A tyrosine on a β-strand, beside a helix that begins with a pair of leucines, is the landmark of this site on 2-isopropylmalate synthase from Enterobacteriaceae, an enzyme of leucine biosynthesis. The binder is a nanobody, numbered sequentially along its chain rather than by an antibody scheme. All the structures and outcomes here are computed, and none has been measured.

The target sequence is MARIKTAPRQLLDYRTESQADGSLQLWARIQTQDGVITLQGKGNGLLSAAADAIKSRFALTLSIEDYHEHTLGRHSESRSAAYIRCIFRQGASHWGTGIDNDVSRASLQALLNALPVG

The starting nanobody is QVQLVESGGGLVQAGGSLRLSCAASGRTSSLHSAGWFRQAPGKEREFVAAINLLIDRAYYADSVKGRFTISRDNAKNTVYLQMNSLKPEDTAVYYCAAGLRAGGLRRPESYDYWGQGTQVTVSS

Modelled complex:
């Protein structure tokens, strides 16, 4: 298990760049109890790049096994909810949920919330 | 706000290969899923393959596992379907689909945009 405290990890912002090899490079700033940290990672999709960044920064074994999303509310004022199940070492699994007006941000937050508690 | 253009269909002998392309234009950064469906005459449209673009995970119908591979190229905003070991039963119009959400990838209802289709004909 990572030694991250149980306090929420909040996504502040992120950006991506497409690479010549077809991958995405991700930079994300995360608010933690101990301050703001920056994650960097690469992958073919937003969440695979984020998972790479998390594995590197926190020395975790991590795979994303399930992804679900749906809209909360109606019309243009609706928010997105994302649900991600991650599997860690020894087969332990955790779900995380994220809610945001932007489904990409909801998904990144869901991934952060799926990380094991200390 | 997204347009999908398929290419690569045609006539091929059984055992042969084809690669379908689906080029996306417009607001492609909002797409979180892409997939391929097919429809033979007199049959319902059926799922072939899909990719969750966020987690880069592919899904296949049982009838095509091991023979077909879905892939993507972010720089070209293009999704591919490599079809190997083609059988006459693979004969169909193949449709590219893309969605704003990455859930329910096997269901046609989960996709927001569709291409016009490209014919694949596999002869004996």
């Amino acid at each position: 298990m990572a030694r991250i405290k149980t306090a929420p990890r909040q996504l502040l912002d992120y950006r991506t760049e497409s690479q010549a090899d077809g991958s995405l490079q991700l930079w994300a700033r995360i608010q933690t109890q101990d301050g703001v940290i920056t994650l960097q990672g690469k992958g073919n999709g937003l969440l695979s790049a984020a998972a790479d960044a998390i594995k590197s920064r926190f020395a975790l074994t991590l795979s994303i096994e399930d992804y679900h999303e749906h809209t909360l509310g109606r019309h243009s004022e609706s928010r997105s909810a994302a649900y991600i199940r991650c599997i860690f070492r020894q087969g332990a699994s955790h779900w995380g949920t994220g809610i945001d007006n932007d489904v990409s941000r909801a998904s990144l937050q869901a991934l952060l919330n799926a990380l094991p508690v200390g | 706000q997204v347009q999908l253009v398929e290419s690569g269909g045609g006539l091929v002998q059984a055992g042969g290969s084809l690669r379908l392309s689906c080029a996306a234009s417009g607001r492609t950064s909002s797409l979180h899923s892409a997939g391929w469906f097919r429809q033979a005459p007199g049959k319902e449209r059926e799922f072939v393959a899909a990719i969750n673009l966020l987690i880069d995970r592919a899904y296949y119908a049982d009838s095509v596992k091991g023979r077909f591979t879905i892939s993507r190229d972010n720089a070209k905003n293009t999704v591919y379907l490599q079809m190997n070991s083609l059988k006459p039963e693979d004969t169909a119009v193949y449709y590219c689909a893309a969605g704003l959400r990455a859930g329910g990838l096997r269901r046609p209802e989960s996709y927001d945009y569709w291409g016009q289709g490209t014919q694949v004909t596999v002869s004996s």

In the starting model, CDR2 lies against the target's L47, I64 and Y67, CDR1 meets its V103 and S104, and CDR3 reaches toward its E69. Binder framework residues R72 and N74 also touch the target near N44.

What happens if the first step makes the CDR2 mutation D56A? The modelled interface deteriorates. Aspartate both rests against the target's N44 and hydrogen-bonds to it, whereas alanine can only rest there. The binder's R72 also stops packing on N44, and a new contact between binder L54 and target L46 apparently does not compensate. The starting sequence remains the working design.

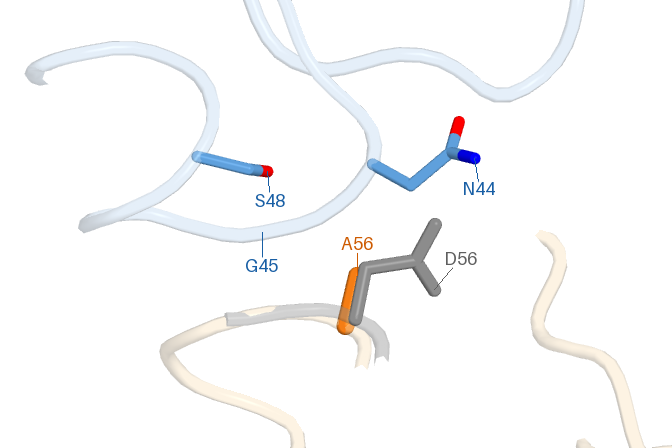
D56A beside target N44, G45 and S48, with the old side chain in gray, the new one in orange and target residues in blue. In every panel, a dashed line is a polar contact in that particular model; the text goes by what most predictions agree on, which may be fewer bonds.

How does G103R, in CDR3, compare? It comes out ahead in the prediction. Glycine has no lasting contact, but arginine lies against the target's E69, whose charge complements its own, though no salt bridge appears between them. Elsewhere, binder H32 settles against target S104, L54 against target L46, and R101 hydrogen-bonds to target S80, while A102 leaves target Y67. The gain may come from this resettling as much as from the arginine itself. G103R joins the working design.

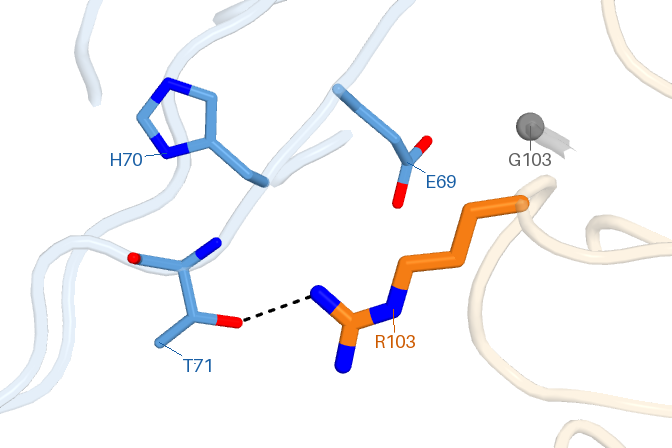
G103R with target E69, H70 and T71.

Suppose the next step pairs A58T in CDR2 with R101G in CDR3? The pair is predicted to diminish binding and is dropped. Position 58 makes no steady contact with either side chain. R101, however, leans on the target's E69 and hydrogen-bonds to its S80, while glycine only grazes E69. Losing the arginine is the likelier cause, although this step cannot separate the two mutations.

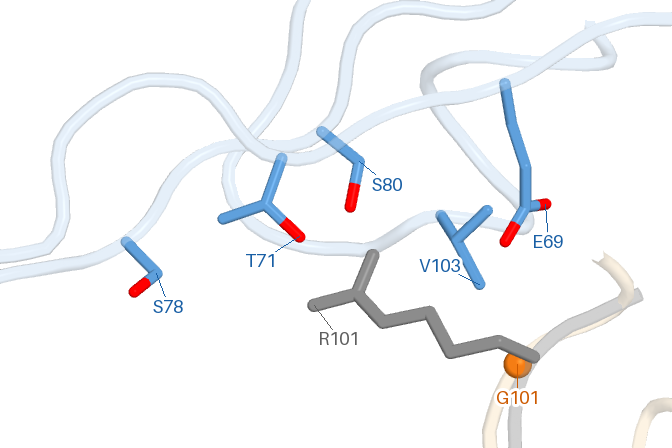
R101G with target E69, T71, S80 and V103.

What about D112N, further along CDR3? The prediction is essentially unchanged. Neither aspartate nor asparagine holds a contact with the target, so the lost charge seems to matter little here. The working design keeps D112.

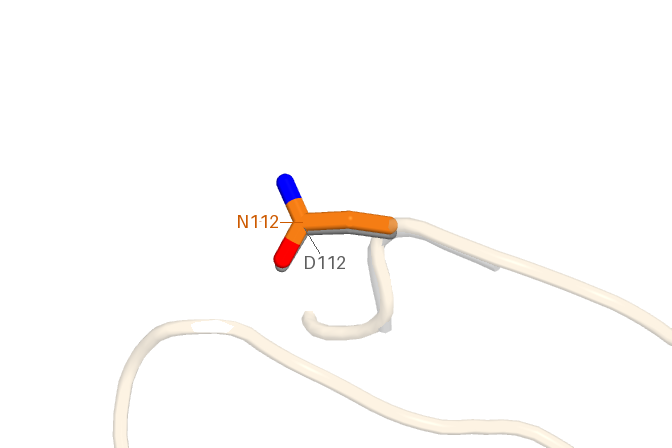
D112N, with no target residue near enough to be drawn.

Can CDR2 take two tyrosines, as L54Y/I55Y? This variant falls far behind in the prediction. In the working design, the backbone of L54 hydrogen-bonds to the backbone of target L46, L47 and S48, and its side chain nestles against L46, L47 and Y67. Binder I55 covers target L47, I64 and Y67. With the tyrosines, the nanobody can no longer be placed reliably. Large rings with polar tips plausibly overfill a surface suited to aliphatic side chains, but either could be responsible. Both are discarded.

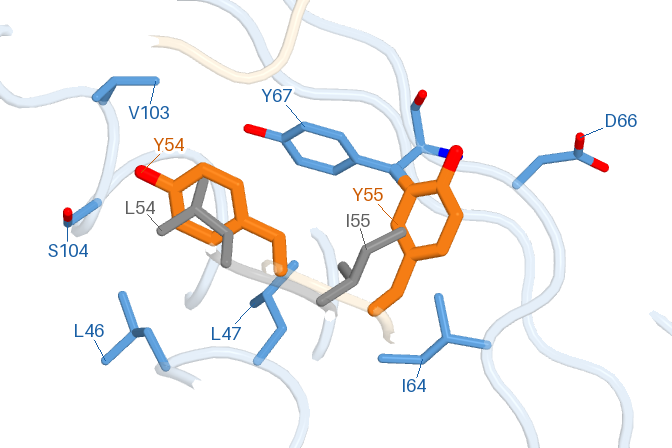
L54Y/I55Y with target L46, L47, I64 and Y67.

What does R101N do in CDR3? The modelled interface deteriorates, so R101 stays. Asparagine hardly reaches the target's E69 and loses the hydrogen bond to its S80, much as glycine did. With only one mutation in play, the cost belongs to this position. Polarity alone seems insufficient without arginine's length or positive charge.

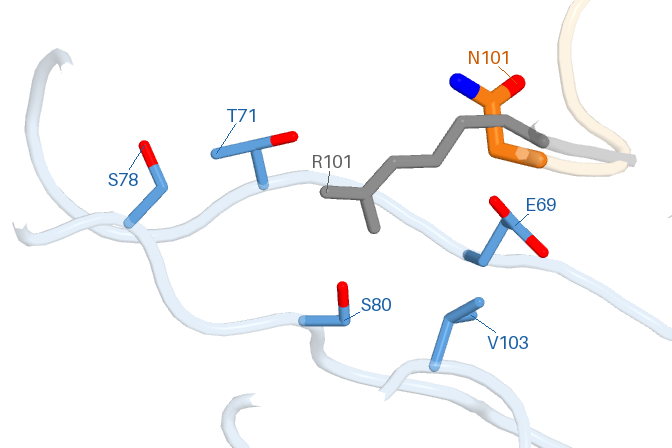
R101N with target E69, T71, S80 and V103.

And if the CDR2 arginine becomes glutamine, in R57Q? That is predicted to diminish binding. R57 hydrogen-bonds to the backbone of target I64 and E65 and lies along E65, whereas glutamine keeps no stable contact. A long side chain with several hydrogen-bond donors is well suited to reaching backbone carbonyls, which may explain the difference. Binder A102 regains target Y67, but the mutation is not carried forward.

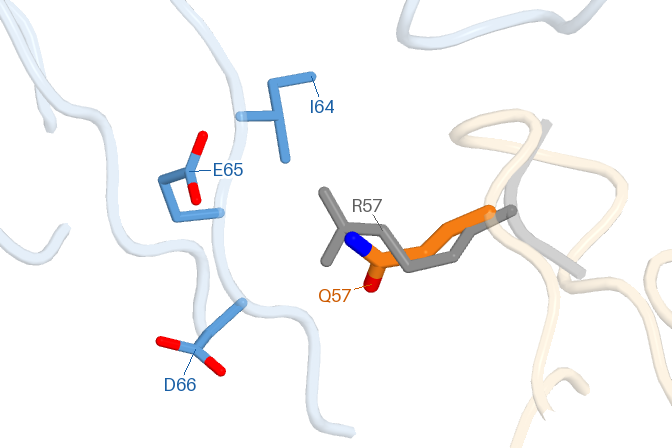
R57Q with target I64, E65 and D66.

How does threonine fare in CDR2, with D56T? It comes out far behind in the prediction and is set aside. Threonine still touches the target's N44, but trades the hydrogen bond to that residue for one to the backbone of target G45. The contacts alone do not explain so large a drop. Since alanine also falls short, aspartate's particular shape or charge may be what suits N44.

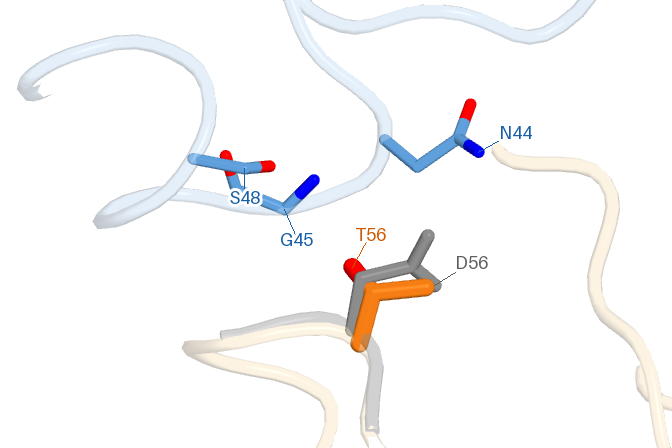
D56T with target N44, G45 and S48.

What follows from combining L54F/D56Q in the same loop? The modelled interface deteriorates severely, and the working design is unchanged. The leucine's fit against target L46, L47 and Y67 and the aspartate's bond to target N44 give way to a complex with no dependable arrangement. Both replacements are larger than the originals, so crowding is plausible, though neither can be singled out.

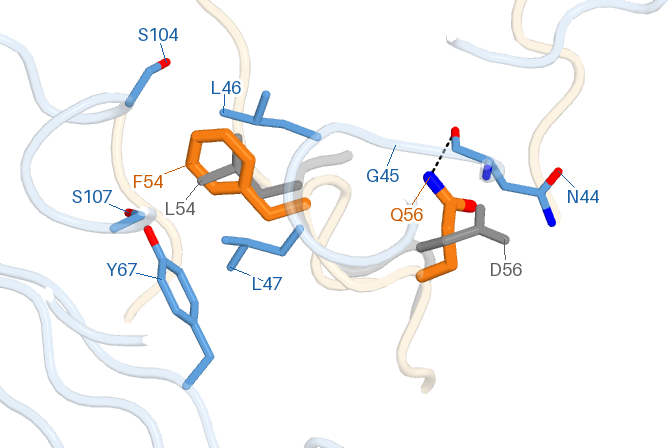
L54F/D56Q with target N44, L46, L47 and Y67.

What if the side chain is removed altogether, with L54G? This is predicted to diminish binding sharply, again leaving no trustworthy placement. Glycine could in principle make the same backbone hydrogen bonds to target L46, L47 and S48. The result suggests that leucine's nonpolar packing, or its restraint on loop flexibility, is needed to hold those bonds in place. L54 is retained.

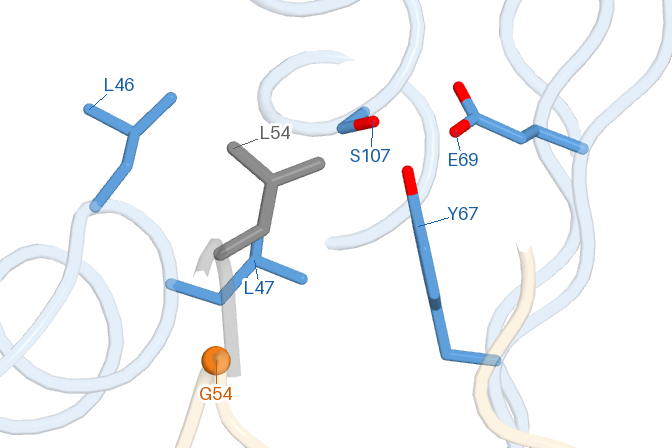
L54G with target L46, L47 and Y67.

Where does L53M/R103S, spanning CDR2 and CDR3, land? It comes out behind in the prediction and is not kept. Methionine, like leucine, only brushes the target around G45 and L46, while serine keeps the contact with target E69 and even adds a hydrogen bond. The losses lie elsewhere: binder L54 gives up its backbone bond to target S48, N74 its backbone bond to target G22, and R72 its packing on target N44. One of the mutations, or both, may shift how the nanobody sits.

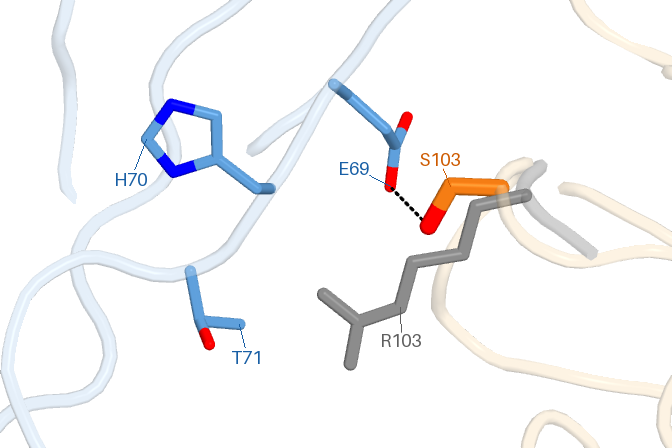
R103S with target E69, H70 and T71.

What comes of H32L/R103T, in CDR1 and CDR3? The modelled interface improves. Leucine gives up histidine's packing and hydrogen bond with target S104 but stays against target V103, a natural nonpolar partner. Threonine touches target E69 as arginine did, so a positive charge at binder position 103 seems dispensable. Binder A102 returns to target Y67, and R101 loses its bond to target S80. Neither mutation can take the credit alone, and both enter the working design.

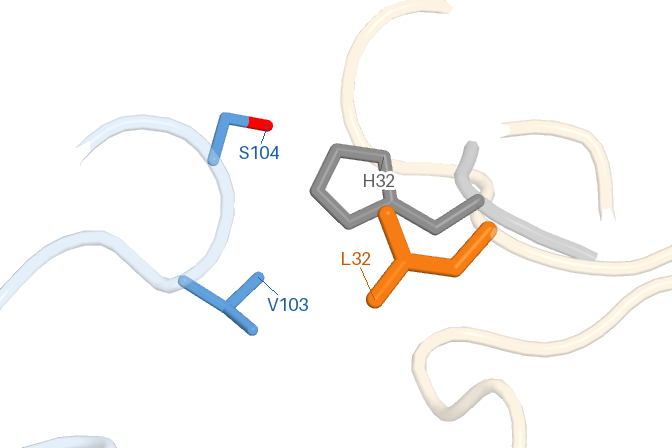
H32L with target V103 and S104.

How does the new working design respond to D56L/R101K? Predicted binding falls steeply, and no convincing complex emerges. Before the change, D56 hydrogen-bonds to target N44, and R101 engages target E69 through packing, a salt bridge and a hydrogen bond to its backbone. Leucine cannot make the aspartate's bond, and lysine keeps the charge but lacks arginine's broad, flat set of donors. Either loss could contribute, and the pair is dropped.

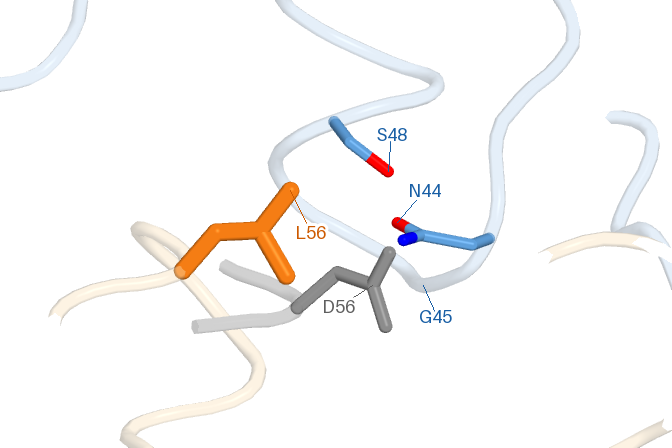
D56L with target N44, G45 and S48.

What about an aromatic ring in CDR2, through L53F? The modelled interface deteriorates greatly, so L53 stays. Both side chains merely skim target N44, G45 and L46, and direct contacts therefore say little. Binder I55 loses target Y67 and R72 loses its packing on target N44, although R101 gains a hydrogen bond to target T71. The ring may disturb the loop that positions its neighbours.

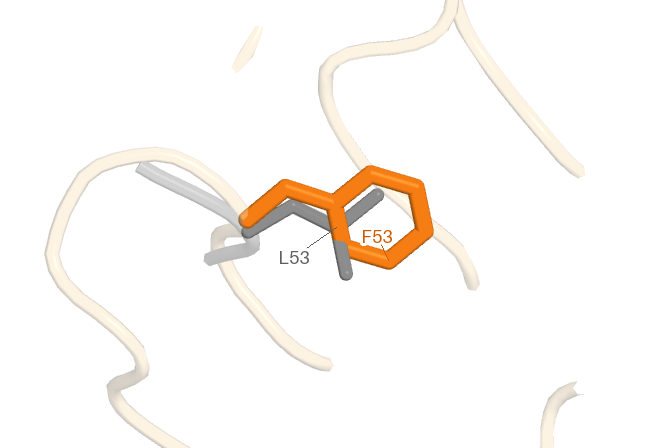
L53F, with no target residue close enough to appear.

And one residue earlier, what does N52L do? It is predicted to boost binding. Asparagine scarcely meets the target's Y67, whereas leucine packs against it, plausibly extending the nonpolar cover that binder L54 and I55 provide. Binder L32 also picks up target E69, and framework residue D73 comes to rest on target G22. N52L joins the working design.

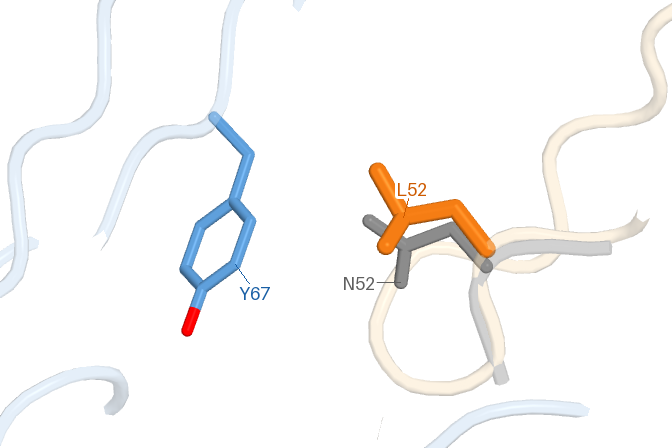
N52L with target Y67.

The best design overall carries H32L/N52L/G103T, with position 103 reached by way of arginine. It comes out far ahead of the start in the prediction, and its interface is modelled with confidence.

Its sequence is QVQLVESGGGLVQAGGSLRLSCAASGRTSSLLSAGWFRQAPGKEREFVAAILLLIDRAYYADSVKGRFTISRDNAKNTVYLQMNSLKPEDTAVYYCAAGLRATGLRRPESYDYWGQGTQVTVSS

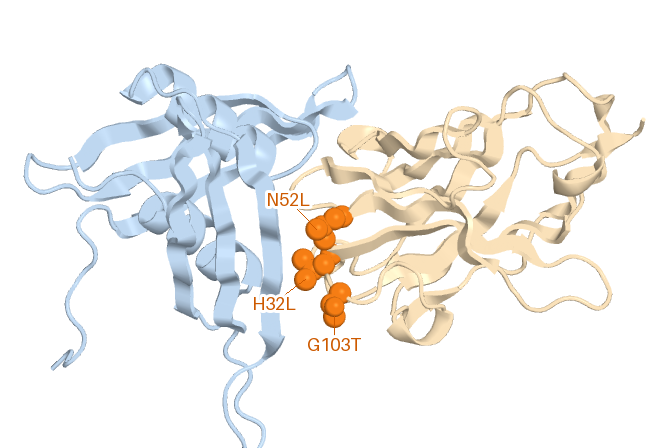
The whole final complex, with the target in pale blue, the binder in pale orange and the side chains that differ from the start as orange spheres.

For this target, the predictions favor an aliphatic cluster in CDR2: leucines at binder positions 52 and 54 and isoleucine at 55, together covering target L46, L47, I64 and Y67, with the backbone of 54 bonded to the start of the helix. Around that cluster they favor specific polar partners, namely binder D56 for target N44, R57 for the backbone of target I64 and E65, and R101 for target E69. Binder leucine 32, against target V103, and threonine 103 are favored as a pair. Framework residues 72 to 74 add contacts near target G22 and N44, though no step tests them.

The predictions argue against glycine at binder position 54, phenylalanine at 53, shorter neutral replacements for R57 or R101, and every substitution tried for D56. Aromatic rings at 54 and 55 also fare poorly, though they appear only in paired mutations. What the models reward is a snug nonpolar fit around the target's Y67, with the surrounding polar anchors left intact.